# A helical minibinder against a RelE/StbE family toxin

The starting design is an 89-residue minibinder that lays its first and third helices against its target, a bacterial type II toxin-antitoxin mRNA interferase of the RelE/StbE family.

Target: MLLRPLKSRATTYLPSSSGKNLVSKMTYTIKYSPAVEKNLRALPQKELIRIKKKIESLAEKLPDRVTTKMKGNNNFHKIRSGNYRIIYEIHDDVLVVLVVKIGHRKDIYKHLS

Starting design: SSERERIRRLAKNVRRMIRIFKEMLRELEKENGPKKFIREFRRIIKELKRFLKKIEKDPNVKYEDAAKEMRKFYRRGRKLLLEVQKAEQ

The predicted pose of the binder on its target:
Amino acid sequence: MLLRPLKSRATTYLPSSSGKNLVSKMTYTIKYSPAVEKNLRALPQKELIRIKKKIESLAEKLPDRVTTKMKGNNNFHKIRSGNYRIIYEIHDDVLVVLVVKIGHRKDIYKHLS
Amino acid sequence: SSERERIRRLAKNVRRMIRIFKEMLRELEKENGPKKFIREFRRIIKELKRFLKKIEKDPNVKYEDAAKEMRKFYRRGRKLLLEVQKAEQ
């Protein structure tokens, strides 16, 4: 037992702002549109885990990773996870990856045309 | 949103980046960290402050150009942070 309290000036702890913590602050935040949140709840858990892991990996690698920008006058990008397609926007101004559509390969075009 | 509003939000993210790098710089100085990292963080902070002034003051700046430049600073800053993390091992 200490005979006196630790001095308030003394520090015995590592800084909370280590390089690891600061790197995590440089990662894009993933957000899902309401329609996508509904779709995610309907997915089998195995597919949900796979899709989430893919999206998280994408967000960690931005802005350095090549993304497949979709054709047309839009800000959409596409990635694949098995038979699923994930359509998202990158918003550098707010550091957000907004997932706007997730669908099975056979269903993804129903809402785009 | 309007192009000026998007640039304003981008500037907010540049300010956040400056705060993050200043925090790392303070920790490096406090712990007598490698001088090369101290110099590199001082330099990137100075460059970011110039960039911030440019995007806030120049009405001719286009969002896509500002975003492209911000992404370069983001890449460089993340690399520096990772190098510090590696050196601490």
């Amino acid at each position: 037992m200490l005979l006196r309290p630790l001095k308030s000036r003394a520090t015995t702890y590592l800084p909370s702002s280590s390089g690891k913590n600061l790197v995590s602050k440089m990662t894009y935040t993933i957000k899902y549109s309401p329609a996508v949140e509904k779709n995610l709840r309907a997915l089998p858990q195995k597919e949900l885990i796979r899709i989430k892991k893919k999206i998280e990996s994408l967000a960690e690698k931005l802005p350095d990773r090549v993304t497949t920008k979709m054709k047309g006058n839009n800000n959409f990008h596409k990635i694949r996870s098995g038979n699923y397609r994930i359509i998202y926007e990158i918003h550098d101004d707010v550091l957000v990856v907004l997932v706007v559509k997730i669908g099975h390969r056979k269903d993804i075009y129903k809402h785009l045309s | 949103s309007s192009e000026r509003e998007r640039i304003r939000r981008l500037a907010k993210n540049v300010r956040r980046m400056i705060r993050i790098f200043k925090e790392m710089l303070r920790e490096l100085e406090k712990e007598n960290g490698p001088k090369k990292f101290i110099r590199e963080f001082r330099r990137i902070i100075k460059e970011l402050k110039r960039f911030l002034k440019k995007i806030e003051k120049d009405p001719n700046v286009k969002y896509e150009d500002a975003a492209k430049e911000m992404r370069k600073f983001y890449r460089r800053g993340r690399k520096l942070l990772l190098e510090v993390q590696k050196a601490e091992q």

Binder I20, M24, Y74 and L81 help cover a hydrophobic patch formed by target L22, V23, M26 and Y28. Binder R9 and R71 form salt bridges with target D93 and D92, respectively.

Structures and binding changes alike are computed, not measured in the lab. Each candidate is compared with the baseline, the best design so far.

## M70V and R78D

How would binding shift with M to V at position 70 and R to D at position 78? It is predicted to weaken greatly.

In the baseline, binder M70 touches target D92, and binder R78 hydrogen-bonds to the backbone of target E60. The candidate has no reliable placement. Aspartate may be unwelcome beside an acidic residue, but either edit could be responsible.

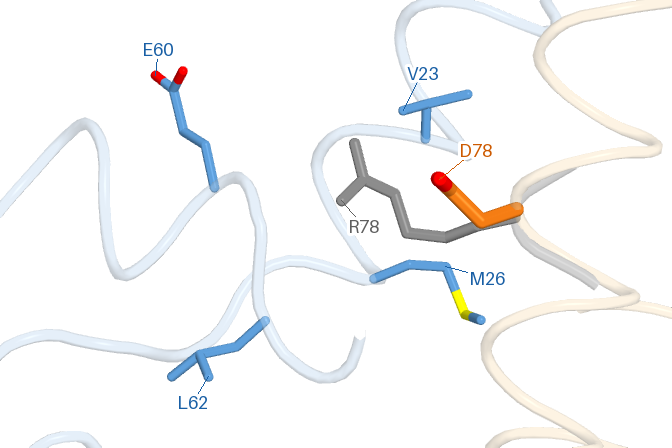
R to D at position 78, overlaid on the earlier pose, with the old side chain gray, the new orange, and target V23, M26, E60 and L62 blue. Only one of the repeated predictions is pictured each time, with dashes for its possible hydrogen bonds; only those that persist from model to model count as bonds in the text.

## L10K and M24I

Would the binder bind better or worse after L to K at position 10 and M to I at position 24? Worse, the prediction says.

Binder L10 rests against target D92 and D93, and binder M24 against target L22. Lysine looks like a natural partner for aspartates, but the candidate's pose is too uncertain to show any pairing.

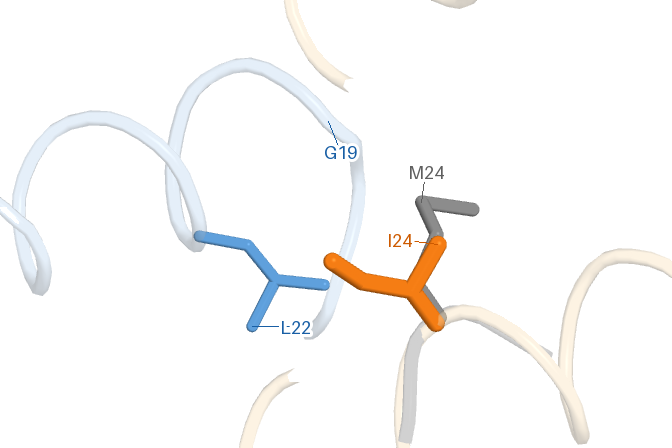
M to I at position 24, overlaid on the earlier pose near target G19 and L22.

## L10K and L81V

How do L to K at position 10 and L to V at position 81 change affinity? They are expected to lower it.

Binder L81 reaches target L22 and V23, and valine may fall short. No dependable pose emerges, and the lysine, shared with the previous candidate, is also suspect.

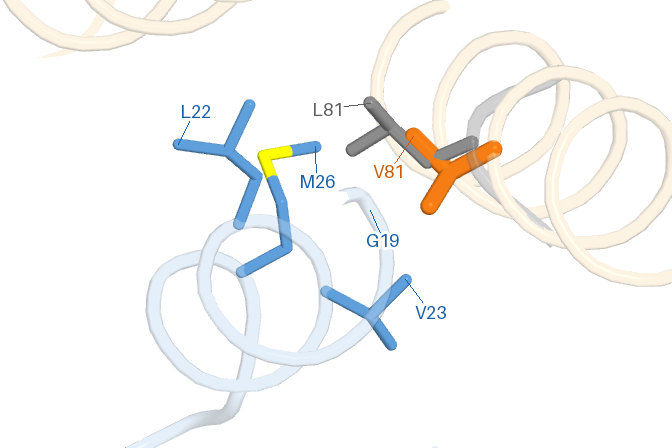
L to V at position 81, overlaid on the earlier pose near target L22 and V23.

## Y74L

How would binding shift with Y to L at position 74? It is predicted to stay about the same.

Leucine keeps the tyrosine's contacts with target M26, Y28 and P63 while losing L95. This suggests that hydrophobic packing here can do without a ring or hydroxyl.

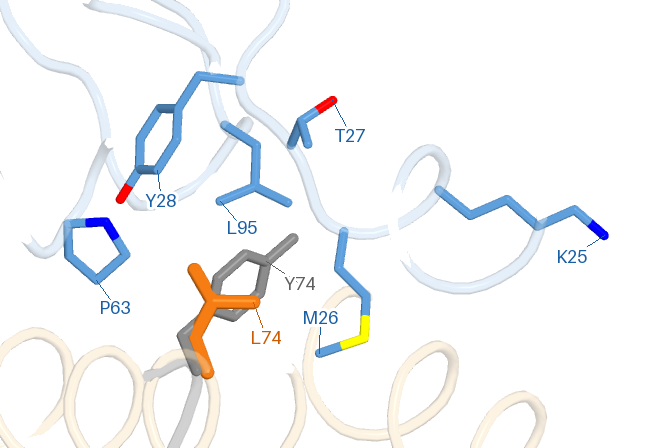
Y to L at position 74, near target M26, Y28, P63 and L95.

## M70R and L81Y

Is binding better or worse after M to R at position 70 and L to Y at position 81? Neither, it is modelled as similar.

Binder residue 70 trades contact with target D92 for a hydrogen bond to Y28. Binder Y81 keeps target V23 and exchanges L22 for L14 and G19. The gains and losses may cancel.

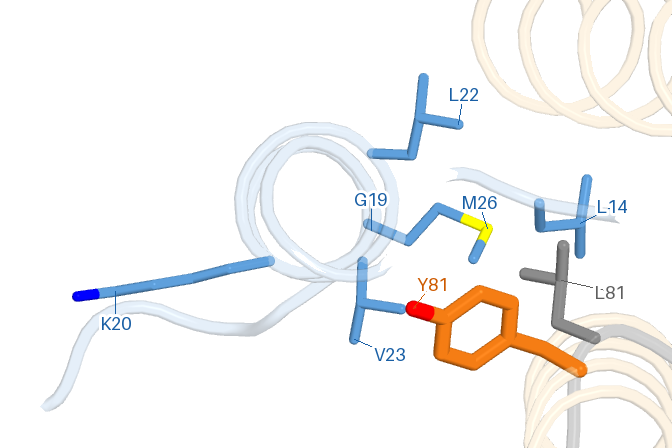
L to Y at position 81, near target L14, G19 and V23.

## R71E and L81R

How do R to E at position 71 and L to R at position 81 change affinity? Predicted affinity drops sharply.

No clear pose emerges, but both edits look unfavorable. Glutamate replaces the salt bridge to target D92 with possible repulsion, while arginine brings charge to hydrophobic target L22 and V23.

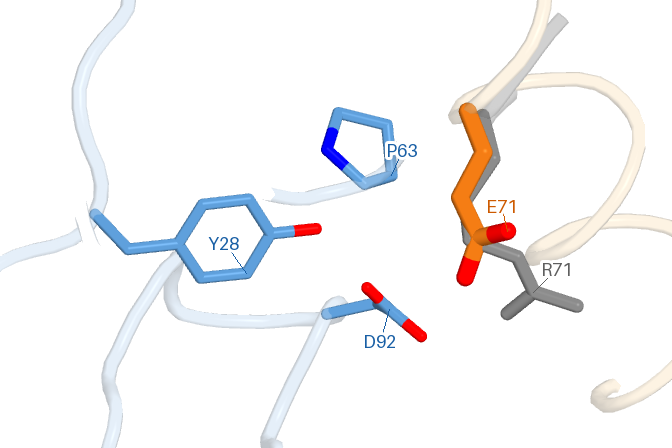
R to E at position 71, overlaid on the earlier pose near target P63 and D92.

## M70I and L81M

How would binding shift with M to I at position 70 and L to M at position 81? It is expected to weaken.

The original residues touch target D92, L22 and V23, and their replacements cannot be placed reliably. Both remain hydrophobic, so shape may matter at one or both sites.

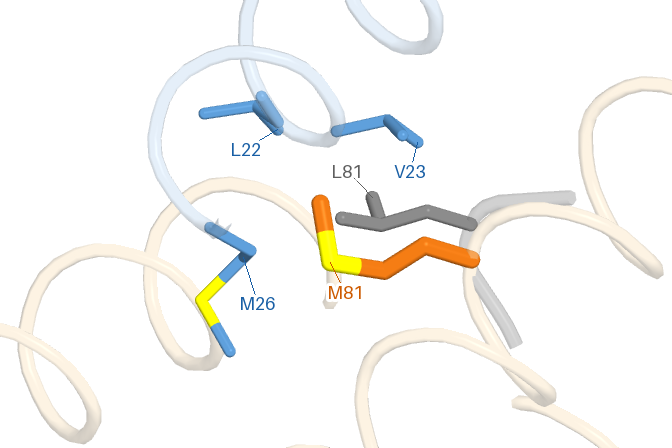
L to M at position 81, near target L22, V23 and M26.

## E64S

Would the binder bind better or worse after E to S at position 64? Better, by prediction, and this becomes the baseline.

Neither side chain at this third-helix position steadily touches the target, so direct contacts do not explain the gain. Less negative charge might suit the target's acidic loops.

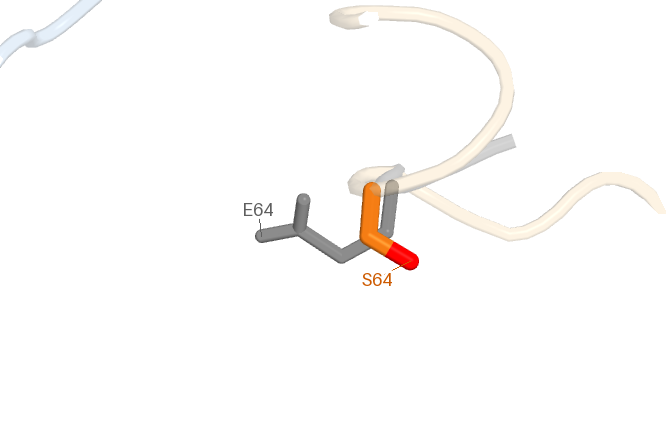
E to S at position 64, with no target residue close enough to draw.

## R9A and R16W

How do R to A at position 9 and R to W at position 16 change affinity? They greatly lower predicted affinity.

Alanine cannot keep the salt bridge to target D93, and tryptophan may disrupt the hydrogen bond to the backbone of target K25. With no trustworthy pose, either explanation remains possible.

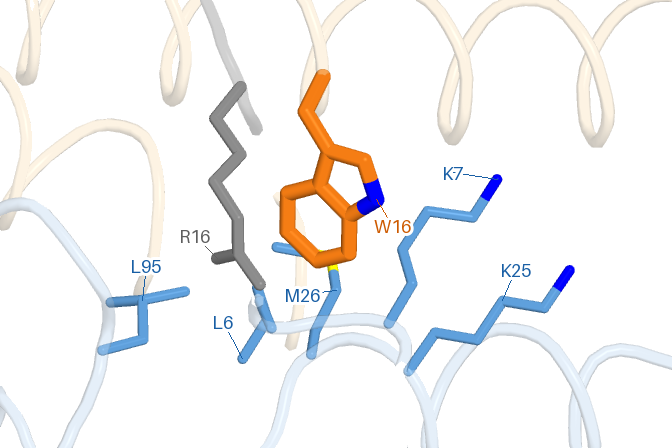
R to W at position 16, near target K25 and M26.

## L82Y

How would binding shift with L to Y at position 82? Little change is predicted.

Leucine sits against target V23, which tyrosine only grazes. Backbone hydrogen bonds rearrange elsewhere, and close packing at this position appears dispensable.

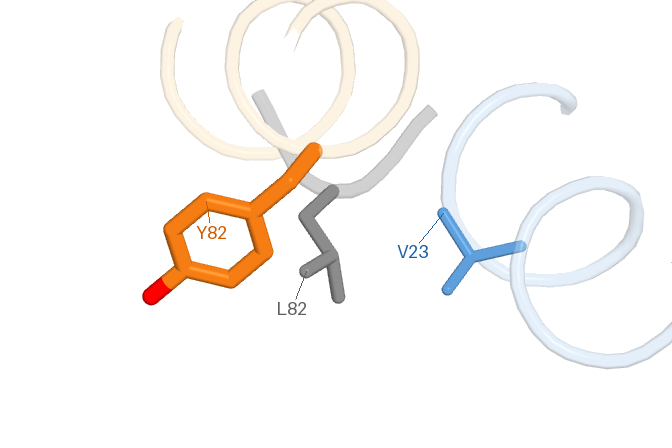
L to Y at position 82, near target V23.

## R9E and G33W

Is binding better or worse after R to E at position 9 and G to W at position 33? Far worse, as modelled.

Glutamate may repel target D93, the arginine's former partner. Tryptophan adds bulk to a binder loop that only brushes target Y13. The pose is unresolved, and the two effects cannot be separated.

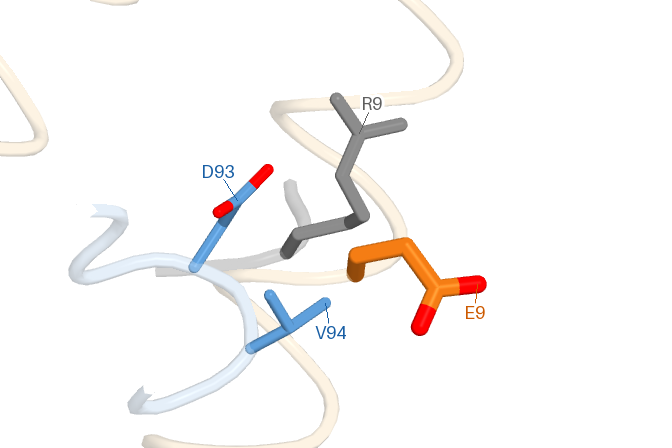
R to E at position 9, near target D93 and V94.

## Y74F and K79R

How do Y to F at position 74 and K to R at position 79 change affinity? They are predicted to raise it, and both join the baseline.

Binder Y74 hydrogen-bonds to the backbone of target M26 and T27 in the preceding baseline. Phenylalanine gives up those bonds and nestles against target M26, T27, Y28 and L95. A nonpolar ring may suit this patch, though binder R79 could contribute despite making no steady contact.

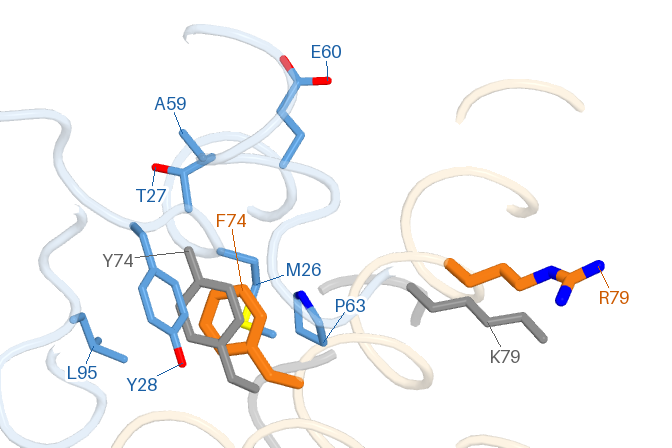
Y to F at position 74 and K to R at position 79, with target M26, T27, Y28 and L95.

## F74H and L81V

How would binding shift with F to H at position 74 and L to V at position 81? It is expected to weaken greatly.

Histidine gains a hydrogen bond to the backbone of target M26 but loses T27 and L95, while valine loses target L22. Binder M17 and I20 also leave target M26. The new bond apparently cannot offset the lost packing.

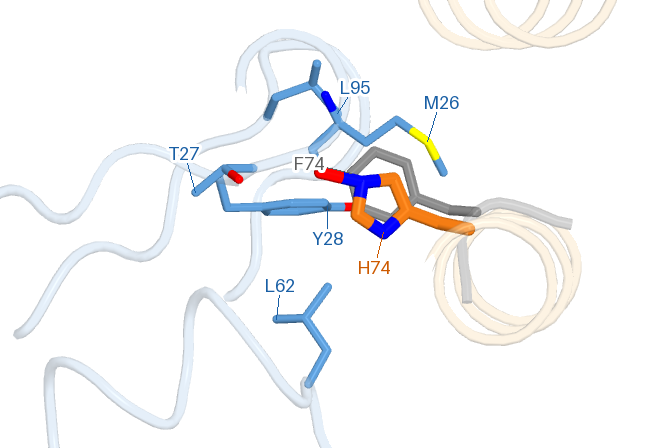
F to H at position 74, near target M26 and Y28.

## I20V and R50K

Is binding better or worse after I to V at position 20 and R to K at position 50? Worse, the prediction says.

Valine retains target L22 and M26 and adds K25, while binder position 50 lies off the interface. These contacts do not explain the loss, though binder R71 now approaches the like-charged target R65.

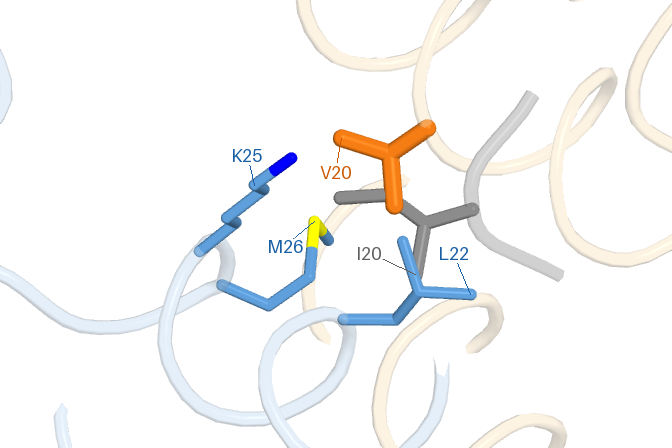
I to V at position 20, near target L22, K25 and M26.

## E31N and E88Q

How do E to N at position 31 and E to Q at position 88 change affinity? Computed affinity is about unchanged.

Before and after, both positions merely skim the target between T12 and G19, which may be why removing their charges matters little.

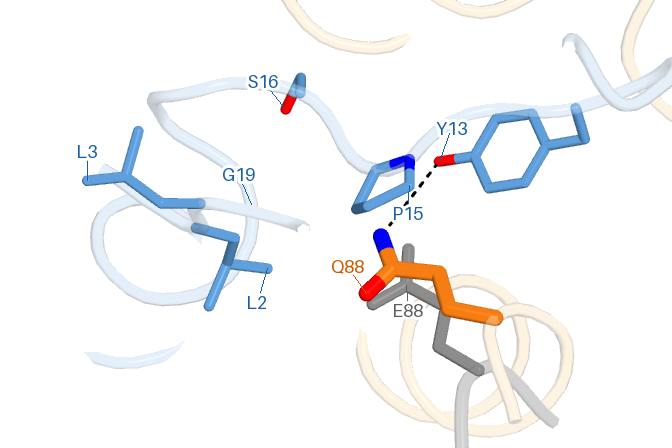
E to Q at position 88, near target Y13, P15 and S16.

## N13T and E31N

How would binding shift with N to T at position 13 and E to N at position 31? It is predicted to strengthen, and both edits carry forward.

Binder T13 keeps contact with target L95 and a hydrogen bond to the backbone of target D93, dropping the one to D92. Binder N31 now rests on target Y13. The previous candidate's neutral result points toward the threonine, but neither edit is tested alone.

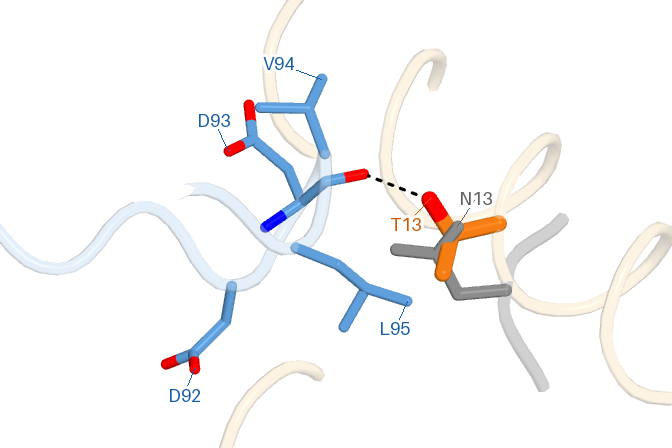
N to T at position 13, near target D92, D93 and L95.

## R75A and Q85L

Is binding better or worse after R to A at position 75 and Q to L at position 85? Worse, as modelled.

Alanine still touches target P63, and leucine adds target G19 and V23 to the existing K20 contact. The contacts offer no clear cause, although lost positive charge may matter.

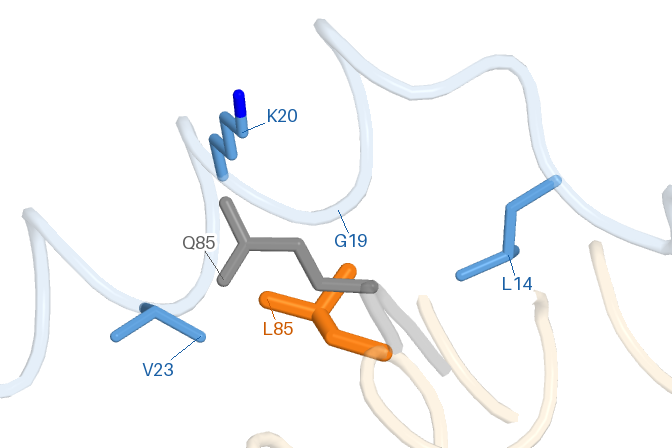
Q to L at position 85, near target G19, K20 and V23.

## What this target wants

The best design carries N to T at position 13, E to N at position 31, E to S at position 64, Y to F at position 74 and K to R at position 79. It is predicted to bind far better than the start, with a confidently modelled interface.

Final design: SSERERIRRLAKTVRRMIRIFKEMLRELEKNNGPKKFIREFRRIIKELKRFLKKIEKDPNVKYSDAAKEMRKFFRRGRRLLLEVQKAEQ

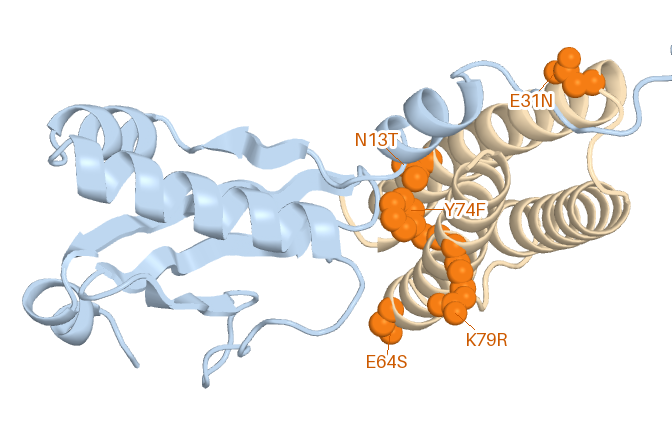
The final complex, with the target pale blue, the binder pale orange and the edited side chains as orange spheres.

The predictions favor hydrophobic cover over target L22, V23, M26, Y28 and L95, supplied by binder F74 and L81 along with M17, I20, F21 and M24. Around it, they favor arginines at binder positions 9 and 71 for target D93 and D92, and at 78 for backbone hydrogen bonds. Small, neutral polar residues suit binder positions 13, 31 and 64.

They disfavor acids in place of those arginines, and candidates with lysine at binder position 10, valine or isoleucine at 70, histidine at 74, or valine, methionine or arginine at 81. These warnings all come from paired edits, so each is tentative on its own.